Client: The target is a YraN family protein from Senegalimassilia, possibly just one domain of it: MVGIDTQHEAEGIAARFLTRHGYEIIARRWRCPSGTADIIARDSEELVFAGVAASRKAHPAARPVDSEKRARLESVAAAFTSRYDAECIPFRFDVVSVVIYDGSDRAMIRHHINALG

The starting binder is a nanobody, numbered sequentially along its chain: QVQLQESGGGLVQAGGSLRLSCTYSGQTFGYHYMGWFRQAPGKERETVATIFRVFRSTQYADAVKGRFTISRDNAKDTVYLEMNSLKPEDTAVYYCASMILYENELTPLNWGQGTQVTVSS

Where do they meet?

Consultant: The site covers the target's strand from Glu24 to Arg31, nearby Arg42, and a patch around Tyr84, Ala86 and Ile89. The binder's CDR3 pairs backbone to backbone with that strand, CDR1 lies by Glu24, and CDR2 reaches Arg42 and the patch. All structures and binding effects here are computed, not measured. Each candidate is compared with the reference, the best design so far.

Client: What happens with leucine 101 to glycine and tyrosine 102 to glycine in the binder?

Consultant: The candidate comes out far behind in the prediction, with no reliable pose. Leu101 rests against target Ala27 and Tyr84, and Tyr102 against Arg28 and Arg29. Glycines remove that packing and probably loosen the paired backbone.

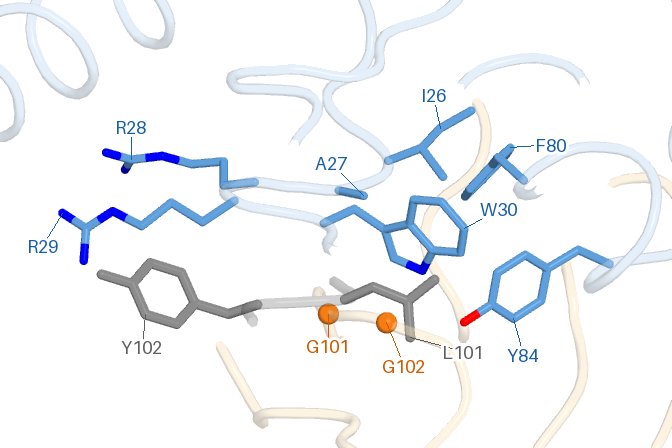
Leucine 101 and tyrosine 102 to glycine near target Ala27, Arg28, Arg29 and Tyr84, overlaid on the reference pose, with old side chains gray, new ones orange and target residues blue. Dashes in these pictures mark polar contacts in a single prediction; the text follows the consensus of the predictions, so the two can differ.

Client: Histidine 32 to asparagine, with leucine 101 to tryptophan?

Consultant: This is a much poorer predicted binder, again without a trustworthy pose. His32 normally touches target Glu24, while Leu101 hydrogen-bonds to the backbone of Ile26 and Arg28. Either edit could be responsible.

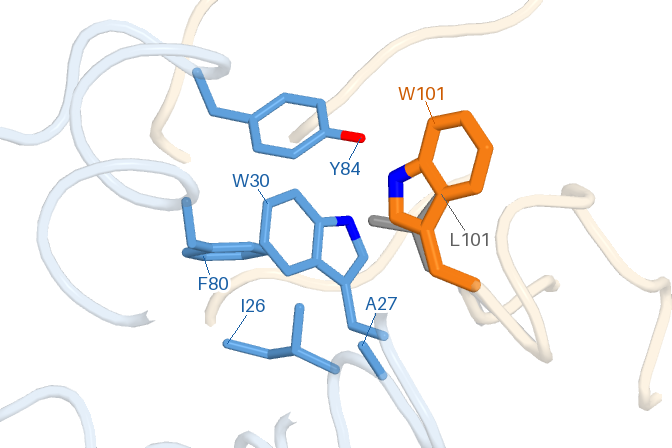
Leucine 101 to tryptophan near target Ala27, Trp30 and Tyr84.

Client: Tyrosine 33 to isoleucine, glutamate 103 to tyrosine and asparagine 104 to isoleucine?

Consultant: Together they are expected to hurt. Tyr103 keeps backbone pairing but lacks Glu103's salt bridges to target Arg29 and Arg31. Ile104 gives up Asn104's packing on target Trp30 and its hydrogen bond to Arg31's backbone.

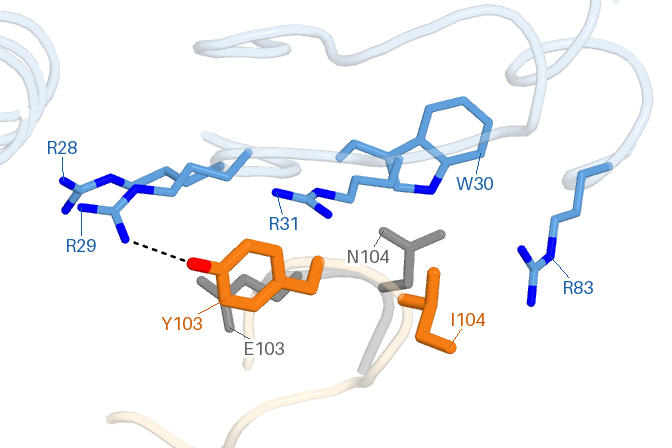
Glutamate 103 to tyrosine and asparagine 104 to isoleucine beside target Arg29, Trp30 and Arg31.

Client: And tyrosine 33 to isoleucine alone?

Consultant: It comes out ahead in the prediction and becomes the reference. Tyr33 only grazes target Tyr84, and Ile33 only grazes Ile26, so the benefit may be indirect: binder Arg53 gains a salt bridge to target Glu24. This also suggests that the CDR3 edits cause the previous setback.

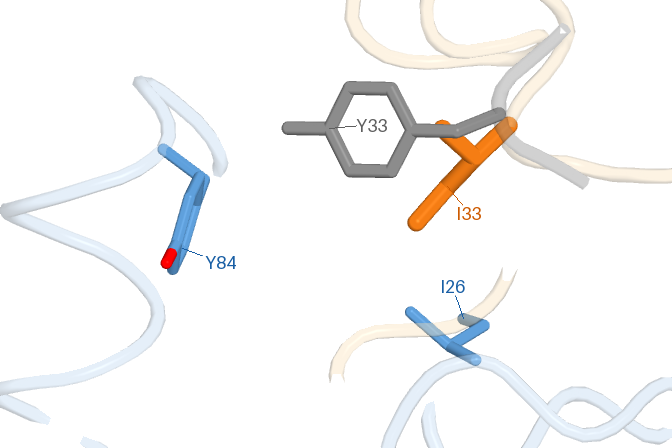
Tyrosine 33 to isoleucine near target Ile26 and Tyr84.

Client: Glycine 30 to serine, with methionine 34 to isoleucine?

Consultant: Predicted binding is about level, so the reference stays. Ser30 adds a hydrogen bond involving backbone with target Glu24, but binder Arg53 loses its bridge there, perhaps cancelling the gain. Position 34 has no lasting contact either way.

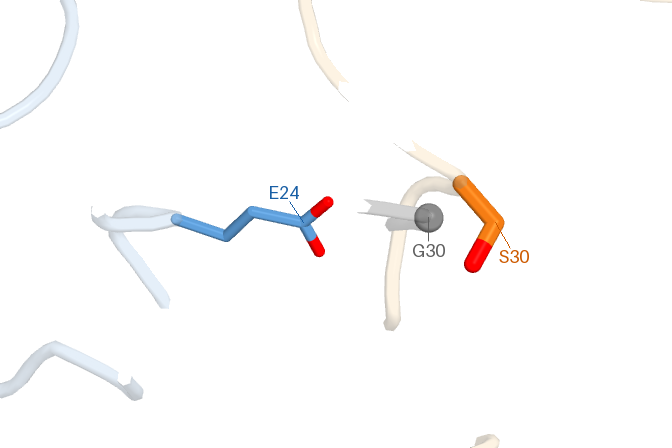
Glycine 30 to serine beside target Glu24.

Client: Phenylalanine 52 to valine and serine 57 to lysine?

Consultant: The prediction hardly moves, and neither is kept. Lys57 forms a salt bridge with target Asp85, while the smaller Val52 loses Phe52's packing on Tyr84. It looks like an even trade.

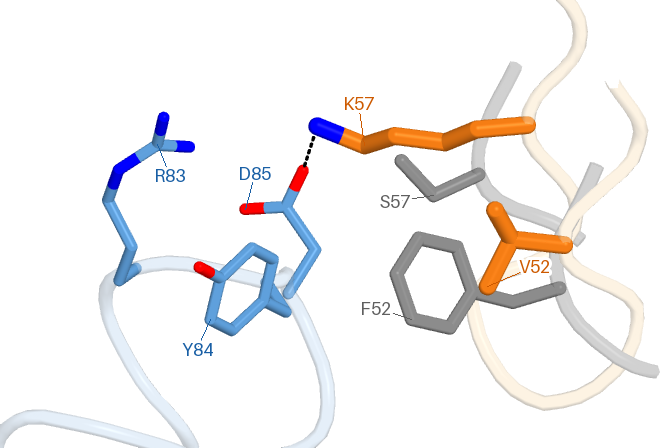
Phenylalanine 52 to valine and serine 57 to lysine near target Tyr84 and Asp85.

Client: Serine 57 to glycine, leucine 101 to proline and tyrosine 102 to phenylalanine?

Consultant: These are predicted to destabilize the complex greatly, and the pose shifts. Proline has no amide hydrogen, and position 101 loses its backbone bond to target Ile26, a plausible cause. Phe102 still lies against target Arg28, and Gly57 gives up only a marginal contact.

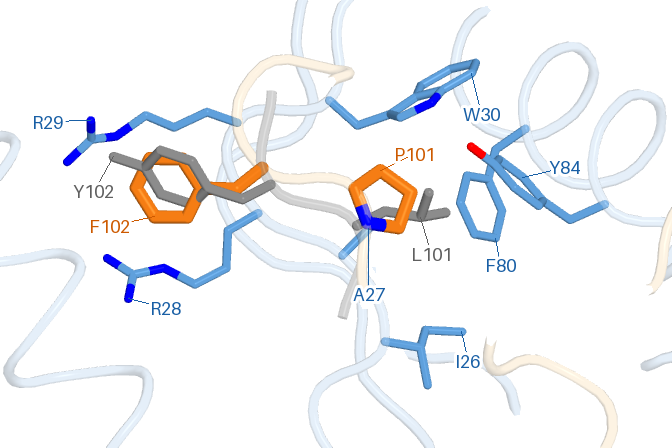
Leucine 101 to proline and tyrosine 102 to phenylalanine along target Ile26 to Arg29.

Client: Tyrosine 31 to valine, with valine 54 to leucine?

Consultant: That gives a better predicted binder, and both enter the reference. Position 31 still just brushes target Glu24, and position 54 still leans on Arg42. Leucine's longer reach may fit better, but the contacts don't explain the gain.

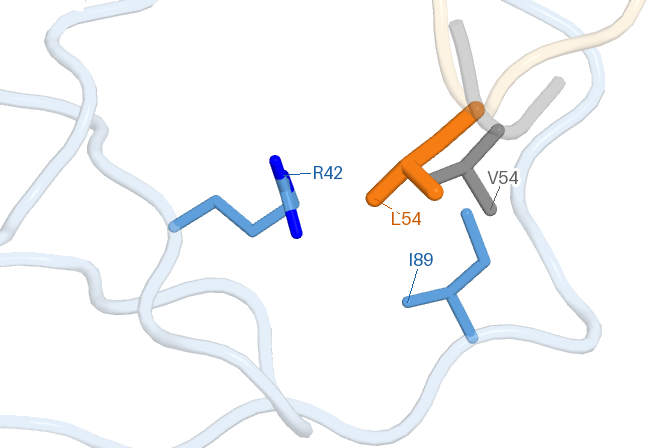
Valine 54 to leucine near target Arg42 and Ile89.

Client: Histidine 32 to aspartate and methionine 99 to alanine?

Consultant: The pair is expected to help and is carried forward. Asp32 gives up histidine's hydrogen bond with target Glu24 and sits near its like charge, but gains a salt bridge to Arg42. That bridge is a likely contributor, though Ala99, with no stable target contact, could act indirectly.

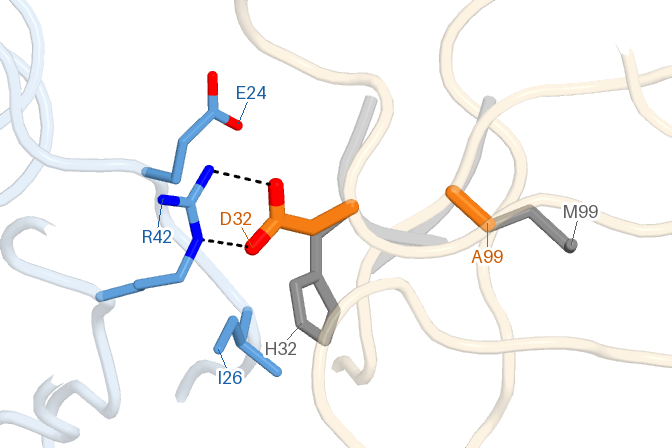
Histidine 32 to aspartate and methionine 99 to alanine, with target Glu24, Ile26 and Arg42.

Client: Aspartate 32 to tyrosine, with isoleucine 100 to proline?

Consultant: In the prediction, this falls far behind. Tyr32 swaps the salt bridge to target Arg42 for a hydrogen bond. Pro100 still touches target Ile26, but may strain the backbone next to the paired strand.

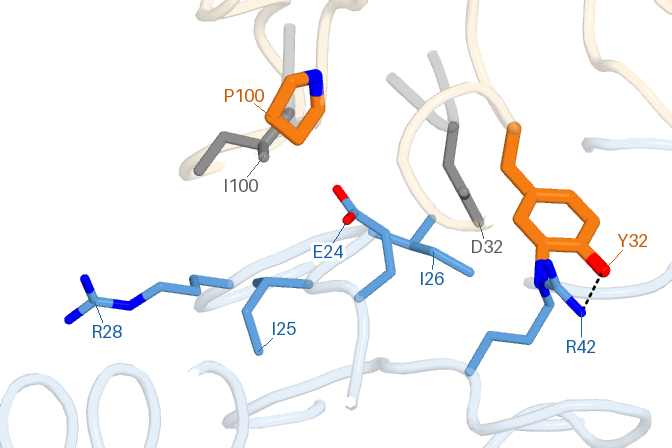
Aspartate 32 to tyrosine and isoleucine 100 to proline near target Ile26 and Arg42.

Client: Leucine 54 to glutamine and glutamate 103 to glutamine?

Consultant: Predicted binding is essentially unchanged, so the reference stands. Gln54 keeps contact with target Arg42 but loses Glu45 and Ile89. Gln103 loses the salt bridges yet retains backbone pairing and packing on target Arg29 and Arg31, so the negative charge appears dispensable here.

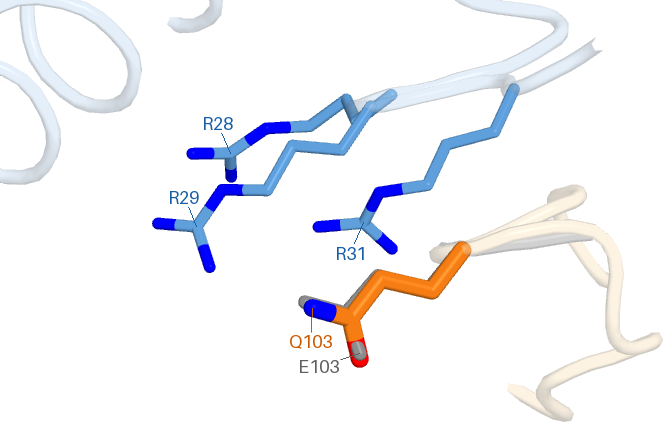
Glutamate 103 to glutamine beside target Arg28, Arg29 and Arg31.

Client: Phenylalanine 55 to tyrosine, with leucine 101 to tryptophan?

Consultant: The result is a poorer predicted binder. Trp101 preserves leucine's contacts this time, but Tyr55 holds only target Ala86 and Ile89, losing Ile26, Leu47, Phe80 and Tyr84. A hydroxyl may suit that greasy patch badly, though tryptophan's bulk could also cost something.

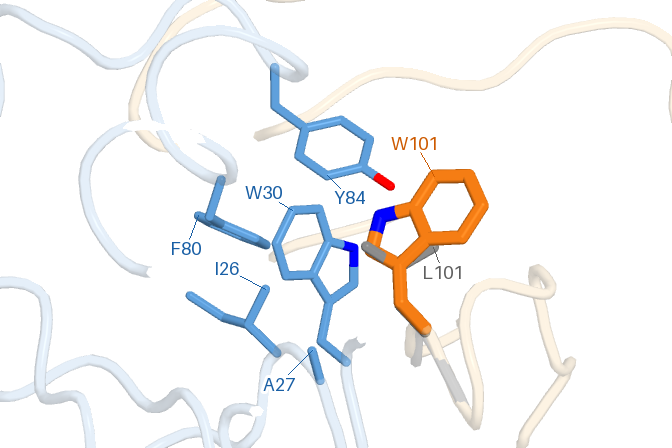
Leucine 101 to tryptophan among target Ile26, Ala27, Phe80 and Tyr84.

Client: Arginine 53 to leucine, phenylalanine 55 to methionine and leucine 101 to phenylalanine?

Consultant: The prediction puts this candidate behind. Leu53 removes a positive charge near target Arg42 but makes no lasting contact. Met55 loses target Ile26 and Tyr84, while Phe101 keeps leucine's partners. Thinner packing at 55 is one possible reason.

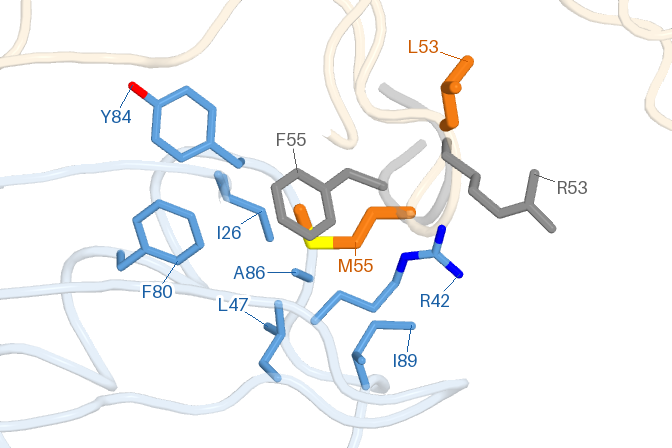
Arginine 53 to leucine and phenylalanine 55 to methionine near target Arg42, Leu47, Tyr84 and Ile89.

Client: Threonine 28 to serine, arginine 56 to glycine and threonine 107 to lysine?

Consultant: They are predicted to stabilize the complex, and all join the reference. The old residues touch the target faintly at most, and none of the new ones holds a contact. However, binder Gly30 and Asp32 now pair with the backbone of target Ile25, and Phe52 gains Ile26. I infer that CDR1 settles better against the strand.

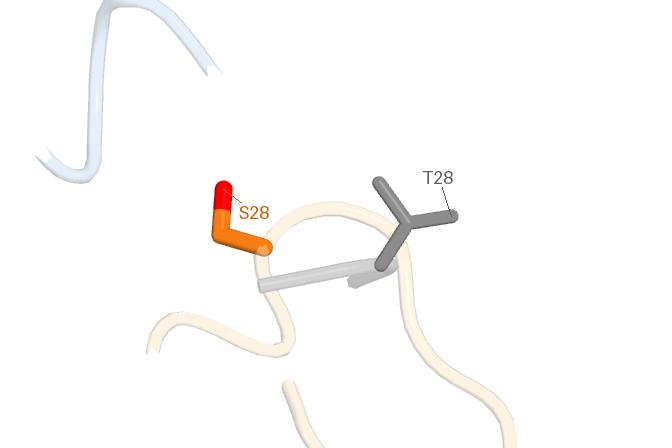
Threonine 28 to serine, with the old binder overlaid on the new pose and no target residue near enough to draw.

Client: Phenylalanine 29 to leucine and glycine 30 to aspartate?

Consultant: Expect these to hurt binding. Position 29 stays peripheral, but Asp30 brings negative charge near target Glu24, and binder positions 30 and 32 both lose their pairing with target Ile25. Repulsion may unseat the loop.

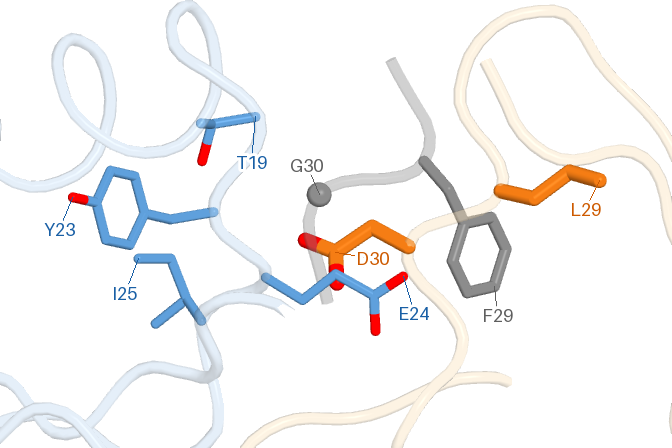
Phenylalanine 29 to leucine and glycine 30 to aspartate near target Glu24 and Ile25.

Client: Isoleucine 100 to valine?

Consultant: It roughly ties in the prediction and is not kept. Ile100 touches target Ile25, Ile26 and Arg28, whereas Val100 touches Ala27. Either branched hydrophobic residue seems adequate.

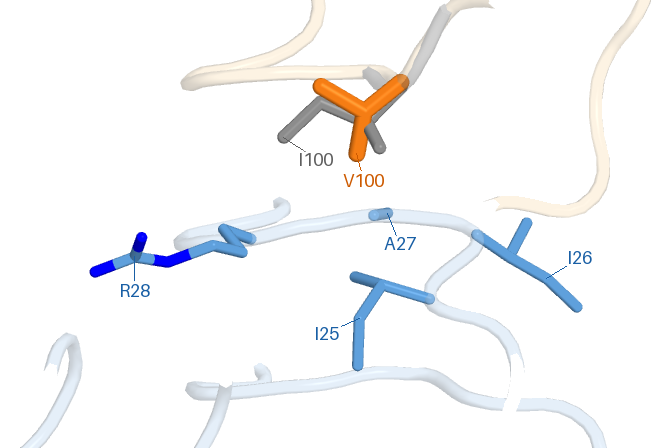
Isoleucine 100 to valine along target Ile25 to Arg28.

Client: Aspartate 32 to glutamate, serine 57 to threonine and glutamate 103 to lysine?

Consultant: This combination is predicted to destabilize the complex. Glu32 still bridges to target Arg42, but CDR1's pairing with Ile25 disappears. Lys103 replaces the salt bridges with a positive charge beside target Arg29, plausibly harsher than neutral glutamine. Thr57 keeps serine's hydrogen bond to the backbone of target Tyr84.

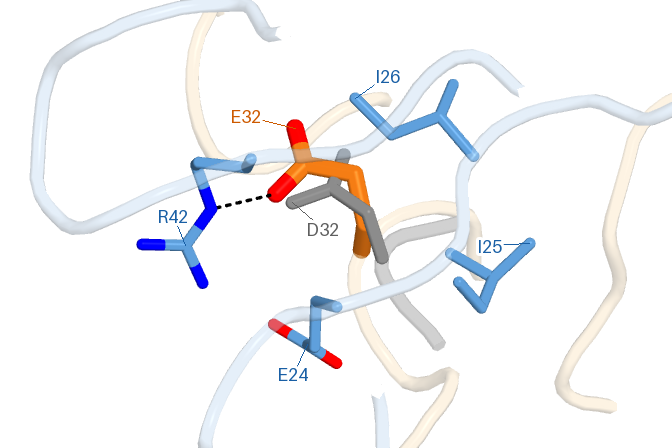
Aspartate 32 to glutamate near target Glu24, Ile25 and Arg42.

Client: Valine 31 to threonine, with aspartate 32 to phenylalanine?

Consultant: Predicted binding is far poorer. Both new residues hydrogen-bond with target Glu24 through backbone, but the Arg42 salt bridge and the Ile25 pairing vanish. As with tyrosine, a ring at 32 seems a poor substitute for aspartate.

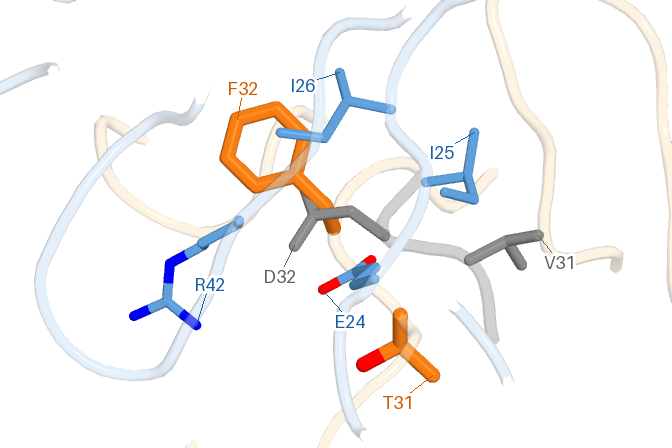
Valine 31 to threonine and aspartate 32 to phenylalanine near target Glu24, Ile25 and Arg42.

Client: Phenylalanine 52 to tryptophan, phenylalanine 55 to tyrosine and leucine 101 to proline?

Consultant: They are expected to hurt badly, and no dependable pose emerges. All the replaced residues pack on target Tyr84, and proline again removes a backbone hydrogen-bond donor. Their separate effects can't be told apart.

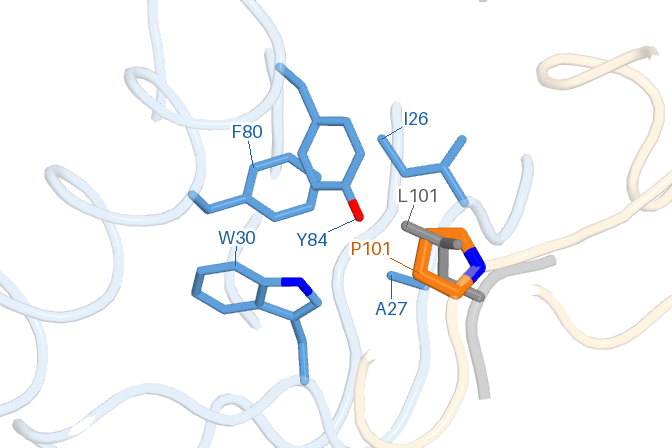
Leucine 101 to proline near target Ile26, Ala27 and Tyr84.

Client: Which design is best overall?

Consultant: The reference carrying Ser28, Val31, Asp32, Ile33, Leu54, Gly56, Ala99 and Lys107. It is a far better predicted binder than the start, with a confidently modelled interface: QVQLQESGGGLVQAGGSLRLSCTYSGQSFGVDIMGWFRQAPGKERETVATIFRLFGSTQYADAVKGRFTISRDNAKDTVYLEMNSLKPEDTAVYYCASAILYENELKPLNWGQGTQVTVSS

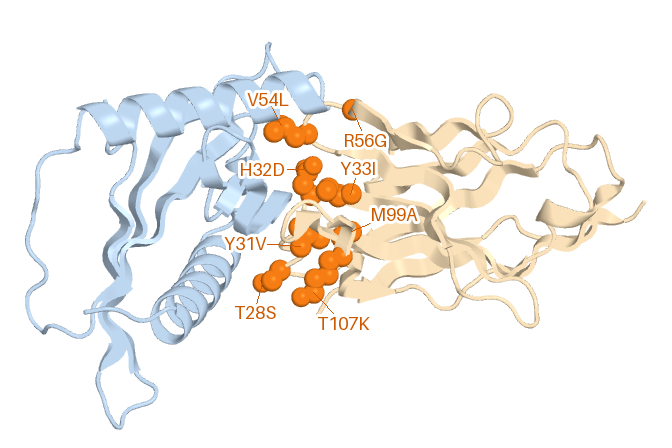
The final complex, with the target pale blue, the binder pale orange and side chains that differ from the start as orange spheres.

Client: So what does this target want from a binder?

Consultant: The predictions favor backbone pairing along its strand: binder Gly30 and Asp32 with target Ile25, Leu101 with Ile26 and Arg28, and Glu103 with Arg28. For side chains, they favor a short acid at 32 facing target Arg42, isoleucine or valine at 100, leucine at 101, and phenylalanine at 55 on the hydrophobic patch. Along the target's arginines, they favor keeping Tyr102 and Asn104, with glutamate or glutamine at 103.

They disfavor proline at 100 or 101, glycines at 101 and 102, aromatic rings at 32 or 101, an acid at 30 and lysine at 103. Those edits all come in combinations, so each individual warning is an inference.